The target is a lytic transglycosylase domain-containing protein from Sedimenticola, possibly just one domain of it: MDLPLLIEECNLGAPAEVVEAIVQVESRRLPYALGVNTRRGQAAPRWVRPKSLTEAVMVAVDLVSRGYSVDVGLMQVNSDNLARMGASIAEAFEPCRNIQLGSQIYLDAVAQVNGQGNVFPSPYSQMQGALSLYNTGSTWKGFSNGYVERVTHYIRYGVDPAASTMEVVFTVGRDEESLDDMAVDFR

The starting design is a 63-residue minibinder: NNRRRLFLVVEVEVRIRGADGREEVYIFNFRVLIGEDPDDDDQFRVLLEIYDIVMEYIRRHRQ

The site has two parts. The target's strand from Thr165 to Ser178 pairs, backbone to backbone, with the binder's first strand. Beside it, the binder's helix covers a largely hydrophobic surface formed by the target's Val119, Phe120, Trp140, Phe143 and Phe170, with polar Gln128, Glu149 and Arg156 nearby.

All structures and effects on binding described here are computed by a prediction model, with none measured at the bench. Each mutant is compared with the parent, meaning the best design so far, and every replacement is in the binder.

## Mutant 1: Leu48→Ile

Leu48, in the binder's helix, rests against the target's Phe120 and Phe143. With isoleucine here, predicted binding favors the parent. Ile48 reaches the same rings, so the contacts do not explain the loss. Isoleucine branches closer to the backbone, which may suit the helix less well.

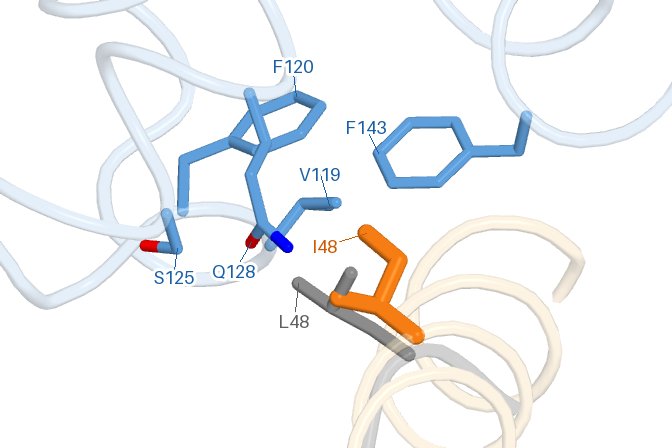
Leu48→Ile near the target's Phe120 and Phe143, with the old side chain gray, the new one orange and target residues blue. Throughout, dashed lines are the polar contacts of just the one model drawn; the text goes by what most predictions agree on, which may be fewer bonds.

## Mutant 2: Asp52→Asn

Asp52, a helical turn further on, hydrogen-bonds to the target's Gln128. Where it becomes asparagine, predicted affinity climbs, and this mutant becomes the parent. The bond to Gln128 persists, although the binder's Arg59 loses its bond to the target's Thr152. A neutral amide probably costs less to shield from water than a charged carboxylate.

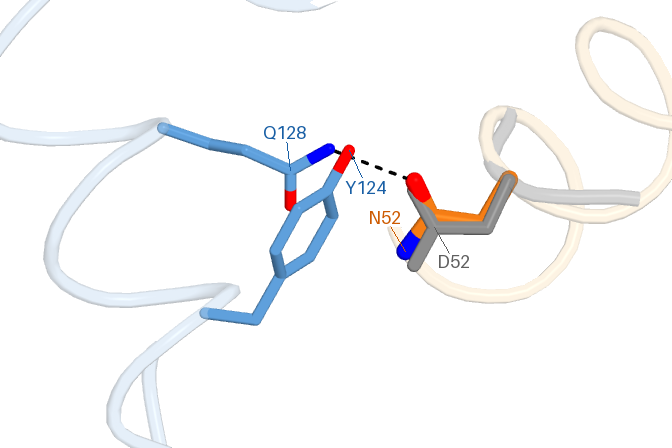
Asp52→Asn with the target's Tyr124 and Gln128.

## Mutant 3: Arg5→Leu and Leu47→Tyr

The binder's Arg5 pairs with the backbone of the target's Glu177 and touches Leu179, while helical Leu47 contacts the target's Phe170 and Val172. The mutant's modelled affinity is lower than the parent's. Leu5 keeps the old contacts and Tyr47 adds Trp140, but the binder's Tyr51 loses Phe170 as Ile50 gains it. Crowding is plausible, though either replacement could be responsible.

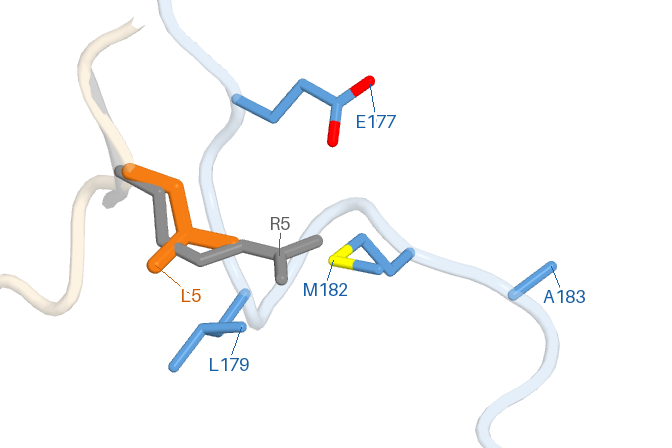
Arg5→Leu with the target's Glu177, Leu179 and Met182.

## Mutant 4: Leu47→Gly

Here Leu47, which lies against the target's Phe170 and Val172, changes alone. The predicted advantage goes to the parent. Gly47 only grazes Phe170, and the binder's Val10 picks up Val172. Removing the side chain likely leaves a hydrophobic gap, and glycine also tends to destabilize helices.

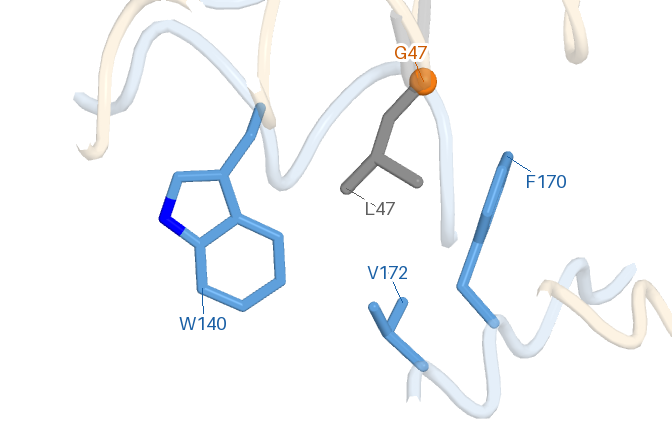
Leu47→Gly with the target's Trp140, Phe170 and Val172.

## Mutant 5: Ala19→Ile and Leu47→Phe

Ala19, in a binder loop, touches the target's Ala163 and bonds to its backbone; Leu47 sits on the target's Phe170 and Val172. With both replaced, computed affinity slips. Each new residue keeps those partners, and the binder's Ile50 gains Phe170. Position 47 may fit leucine better than a ring, but Ile19's part cannot be separated out.

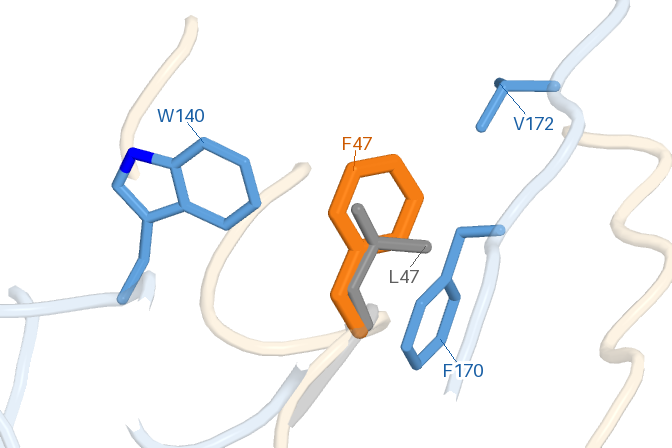
Leu47→Phe with the target's Trp140, Phe170 and Val172.

## Mutant 6: Pro38→Phe and Phe44→Met

Pro38, in a binder loop, just brushes the target's Arg174, and helical Phe44 contacts the target's Val119. The mutant's predicted affinity is higher, so both replacements pass into the new parent. Phe38 remains peripheral, Met44 reaches Trp140 as well as Val119, and the binder's Ile34 settles against Arg174. Flexible methionine may fit this surface better, or losing proline may relax the loop; the pair leaves the credit undivided.

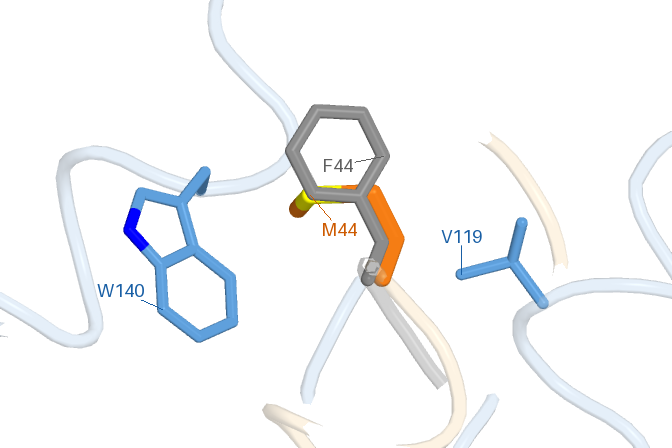
Phe44→Met with the target's Val119 and Trp140.

## Mutant 7: Phe38→Met

The binder's Phe38 makes only glancing contact with the target's Arg174. Methionine against phenylalanine is a predicted tie, and the parent stays. Met38 is equally marginal, suggesting that an aromatic ring is not needed here.

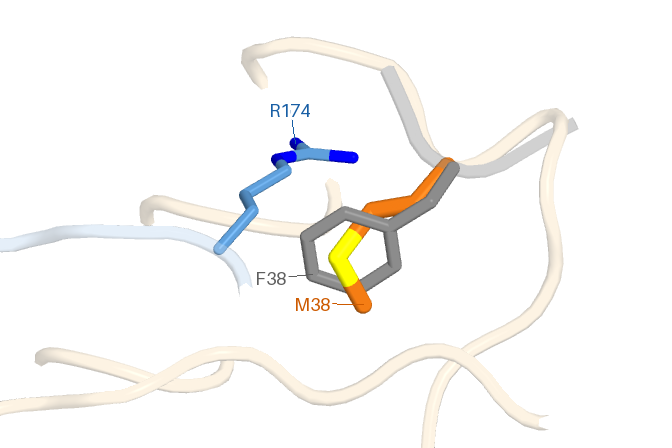
Phe38→Met with the target's Arg174.

## Mutant 8: Glu13→Leu and Met55→Phe

The binder's Glu13 pairs with the backbone of the target's Val169, and helical Met55 lies against the target's Glu149 and Met166. With these replacements, modelled affinity falls. Leu13 keeps the pairing and Phe55 adds Val168, but the binder's Val10 and Val14 lose the target's Phe170 and Met166, respectively. The rigid ring may wedge the strands apart, although it is not tested alone.

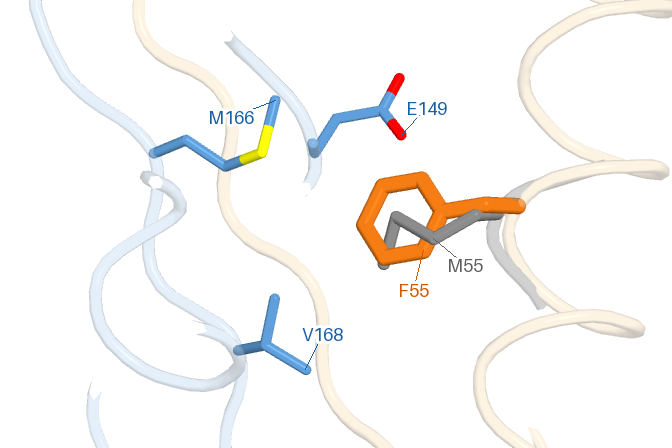
Met55→Phe with the target's Glu149, Met166 and Val168.

## Mutant 9: Glu11→Met

Glu11, in the binder's first strand, bonds to the target's Thr171 through the backbone. The methionine mutant's predicted affinity matches the parent's, so it is not kept. Met11 preserves the pairing and adds side-chain contact with Thr171, evidently without much benefit.

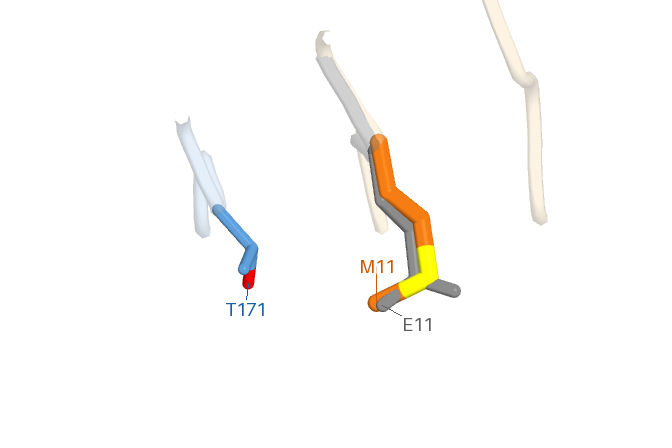
Glu11→Met with the target's Thr171.

## Mutant 10: Phe7→Glu and Val10→His

In the same strand, Phe7 pairs with and leans on the target's Asp175, while Val10 contacts the target's Phe170. Predicted binding favors the parent by a wide margin. The mutant cannot be placed reliably on the target, so its contacts are unknown. Glu7 could repel Asp175 and Glu177, and His10 would put a larger, polar group against a hydrophobic surface. Either or both may matter.

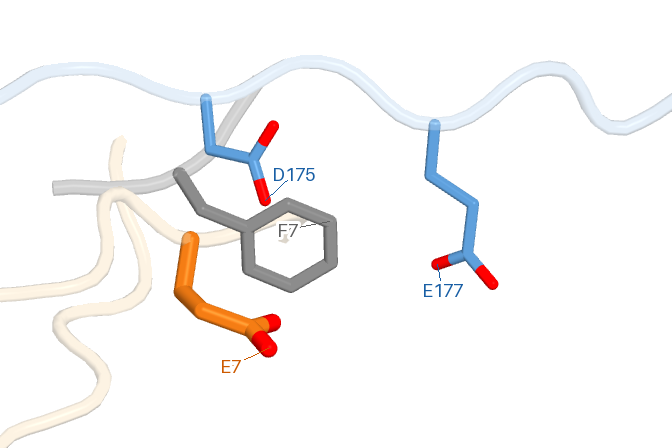
Phe7→Glu, laid onto the parent's pose, with the target's Asp175 and Glu177.

## Mutant 11: Gly18→Glu

Gly18, at the end of the binder's first strand, skims the target's Ala163 and Ser164. Where it becomes glutamate, expected affinity is preserved, and the parent stands. Glu18 hardly engages those residues either, so this edge probably has room to spare.

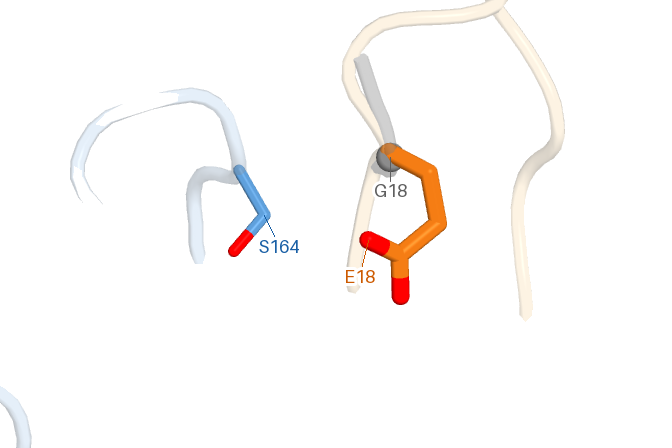
Gly18→Glu with the target's Ser164.

## Mutant 12: Ile50→Val

Ile50, in the binder's helix, is only just within reach of the target's Phe170. The valine mutant's computed affinity is about the same, leaving the parent in place. Val50 is similarly distant. The binder's Val10 also loses its Phe170 contact, a reminder that individual contacts can vanish with little predicted cost.

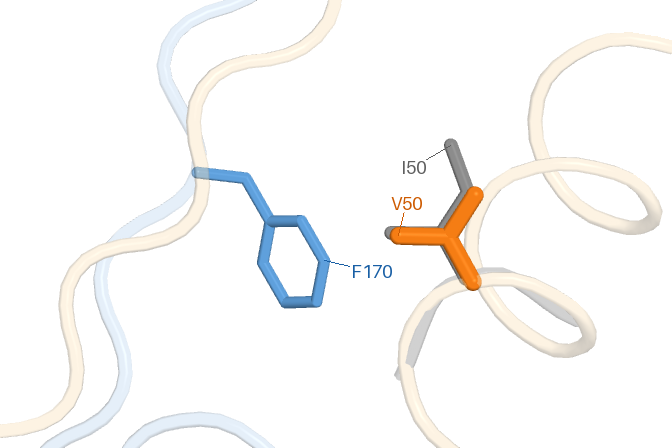
Ile50→Val with the target's Phe170.

## Mutant 13: Asn2→Arg and Glu13→Tyr

Asn2, at the binder's tip, scarcely meets the target's Asp180, and Glu13 pairs with the target's Val169. The predicted result is a draw, and neither replacement is kept. Arg2 stays peripheral, Tyr13 adds packing against Val169, and the binder's Arg15 forms a salt bridge with the target's Glu167. These additions may be too exposed to matter.

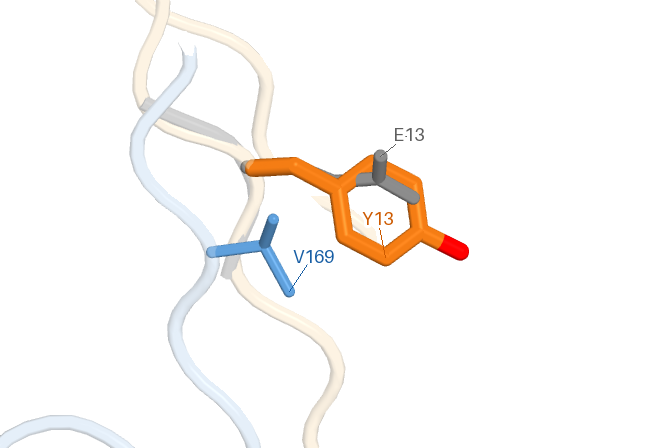
Glu13→Tyr with the target's Val169.

## Mutant 14: Val10→Thr and Asn52→Leu

The binder's Val10 touches the target's Phe170, and Asn52 hydrogen-bonds to the target's Gln128. With both replaced, predicted affinity drops sharply. Thr10 and Leu52 barely reach the target, and the binder's Glu56 loses its salt bridge to the target's Arg156. The chemistry looks mismatched at both places: a hydroxyl faces a hydrophobic patch, and a hydrocarbon faces an amide. Their shares of the loss are unknown.

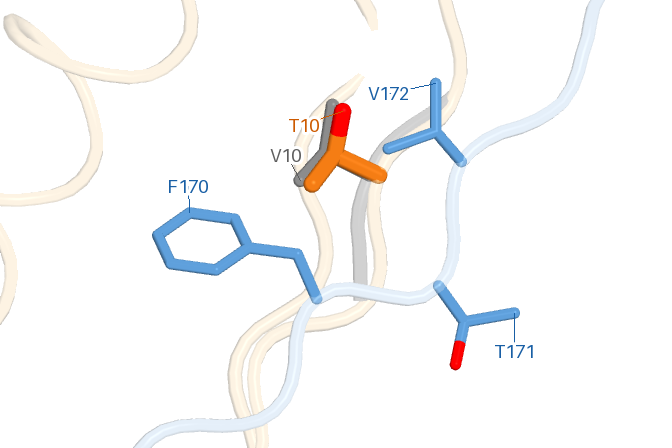
Val10→Thr with the target's Phe170, Thr171 and Val172.

## Mutant 15: Leu6→Arg and Glu13→Arg

On the binder's strand, Leu6 rests on the target's Glu176, and Glu13 pairs with the target's Val169. The mutant's modelled affinity is level with that of the parent, which is retained. Both contacts survive, with Arg6 now near the like-charged Arg174 of the target. The binder's Arg3 and Arg15 gain salt bridges to Asp180 and Glu167, perhaps offsetting that repulsion.

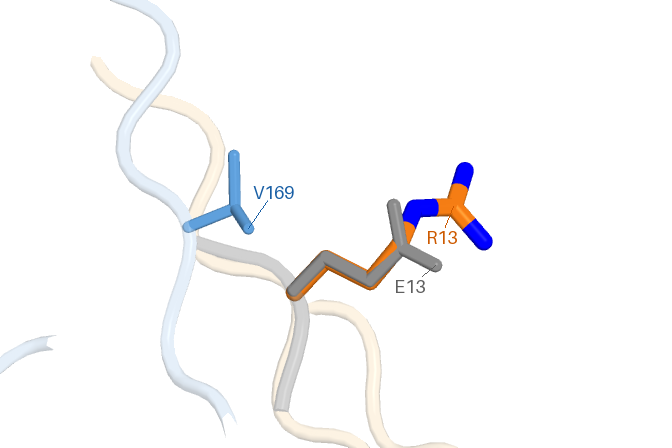
Glu13→Arg with the target's Val169.

## Mutant 16: Arg59→Leu

Arg59, late in the binder's helix, forms a salt bridge with the target's Glu149 but also presses against the positively charged Arg156. Leucine and arginine come out even in predicted binding, so arginine stays. Leu59 touches the target's Tyr157 instead. Relief from repulsion and the new packing may balance the lost bridge.

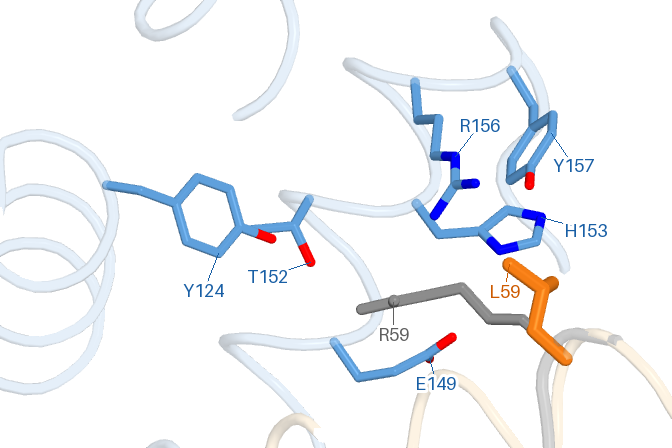
Arg59→Leu with the target's Glu149, Arg156 and Tyr157.

## Mutant 17: Phe7→Arg

The binder's Phe7 meets the target's Asp175 through both backbone pairing and packing. With arginine here, computed affinity holds steady and the parent is unchanged. Arg7 forms salt bridges with Asp175 and Glu177, while the binder's Arg3 loses its hold on the target's Leu179. The charge suits this acidic stretch, but the gain may be cancelled by that loss.

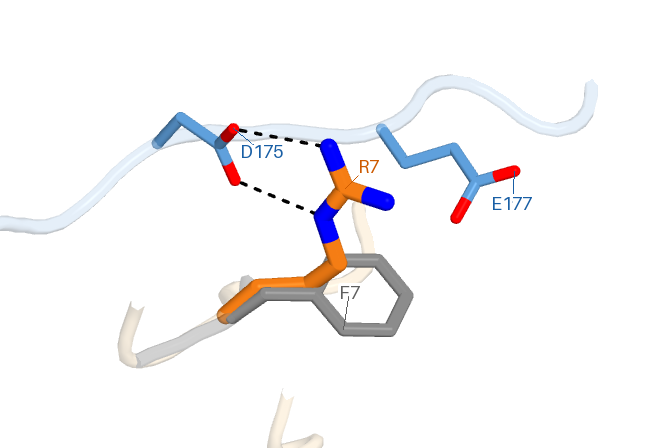
Phe7→Arg with the target's Asp175 and Glu177.

## Mutant 18: Glu13→Ala and Asp41→Glu

The binder's Glu13 pairs with the target's Val169, and Asp41, early in the helix, touches the target's Val119. The mutant's predicted affinity is essentially the parent's, and it is set aside. The longer Glu41 adds a hydrogen bond to the target's Asn118. Ala13 keeps the pairing, as every residue tried there does, suggesting that this position works mainly through its backbone.

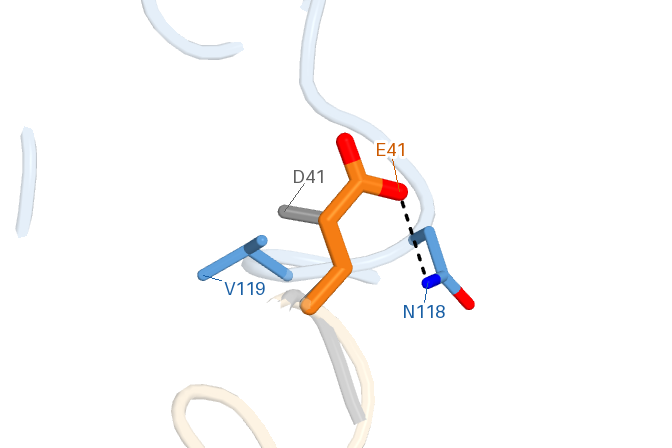
Asp41→Glu with the target's Asn118 and Val119.

## What the predictions favor

The best design overall is mutant 6, carrying Pro38→Phe, Phe44→Met and Asp52→Asn: NNRRRLFLVVEVEVRIRGADGREEVYIFNFRVLIGEDFDDDDQMRVLLEIYNIVMEYIRRHRQ

It is predicted to bind far better than the starting design, and its interface is modelled with confidence.

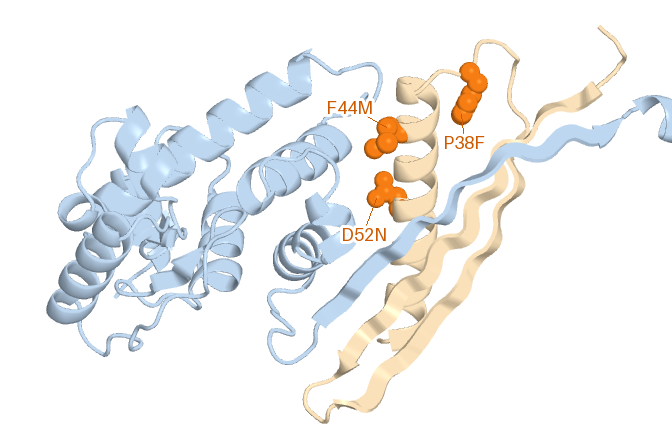
The final complex, with the target pale blue, the binder pale orange and side chains that differ from the start shown as orange spheres.

The predictions favor a binder strand paired along the target from Ala163 to Leu179. Binder positions 7, 11 and 13 contribute backbone bonds and accept quite different side chains. Positions 10, 12, 14 and 16 present small or medium branched hydrophobic residues to the target's Met166, Val168 and Phe170. Both mutants with a polar residue at 10 fare far worse, though each carries a second replacement, so valine is the prudent choice.

In the binder's helix, the predictions favor leucine at 47 and 48, against the target's aromatic residues, and neutral, hydrogen-bonding asparagine at 52, facing the target's Gln128. Methionine at 44 does well together with phenylalanine or methionine at 38. The helix also retains Tyr51 against the target's Phe143 and Phe170, and Met55 against its Glu149 and Met166.

The clearest things to avoid are glycine at binder position 47 and isoleucine at 48. Aromatic rings at 47 or 55, glutamate at 7 and leucine at 52 are suspect, on the evidence of paired replacements only. Extra salt bridges and packing along the edges bring no clear predicted gain, so the priority is a good fit where the binder's helix and strand meet the target's hydrophobic surface.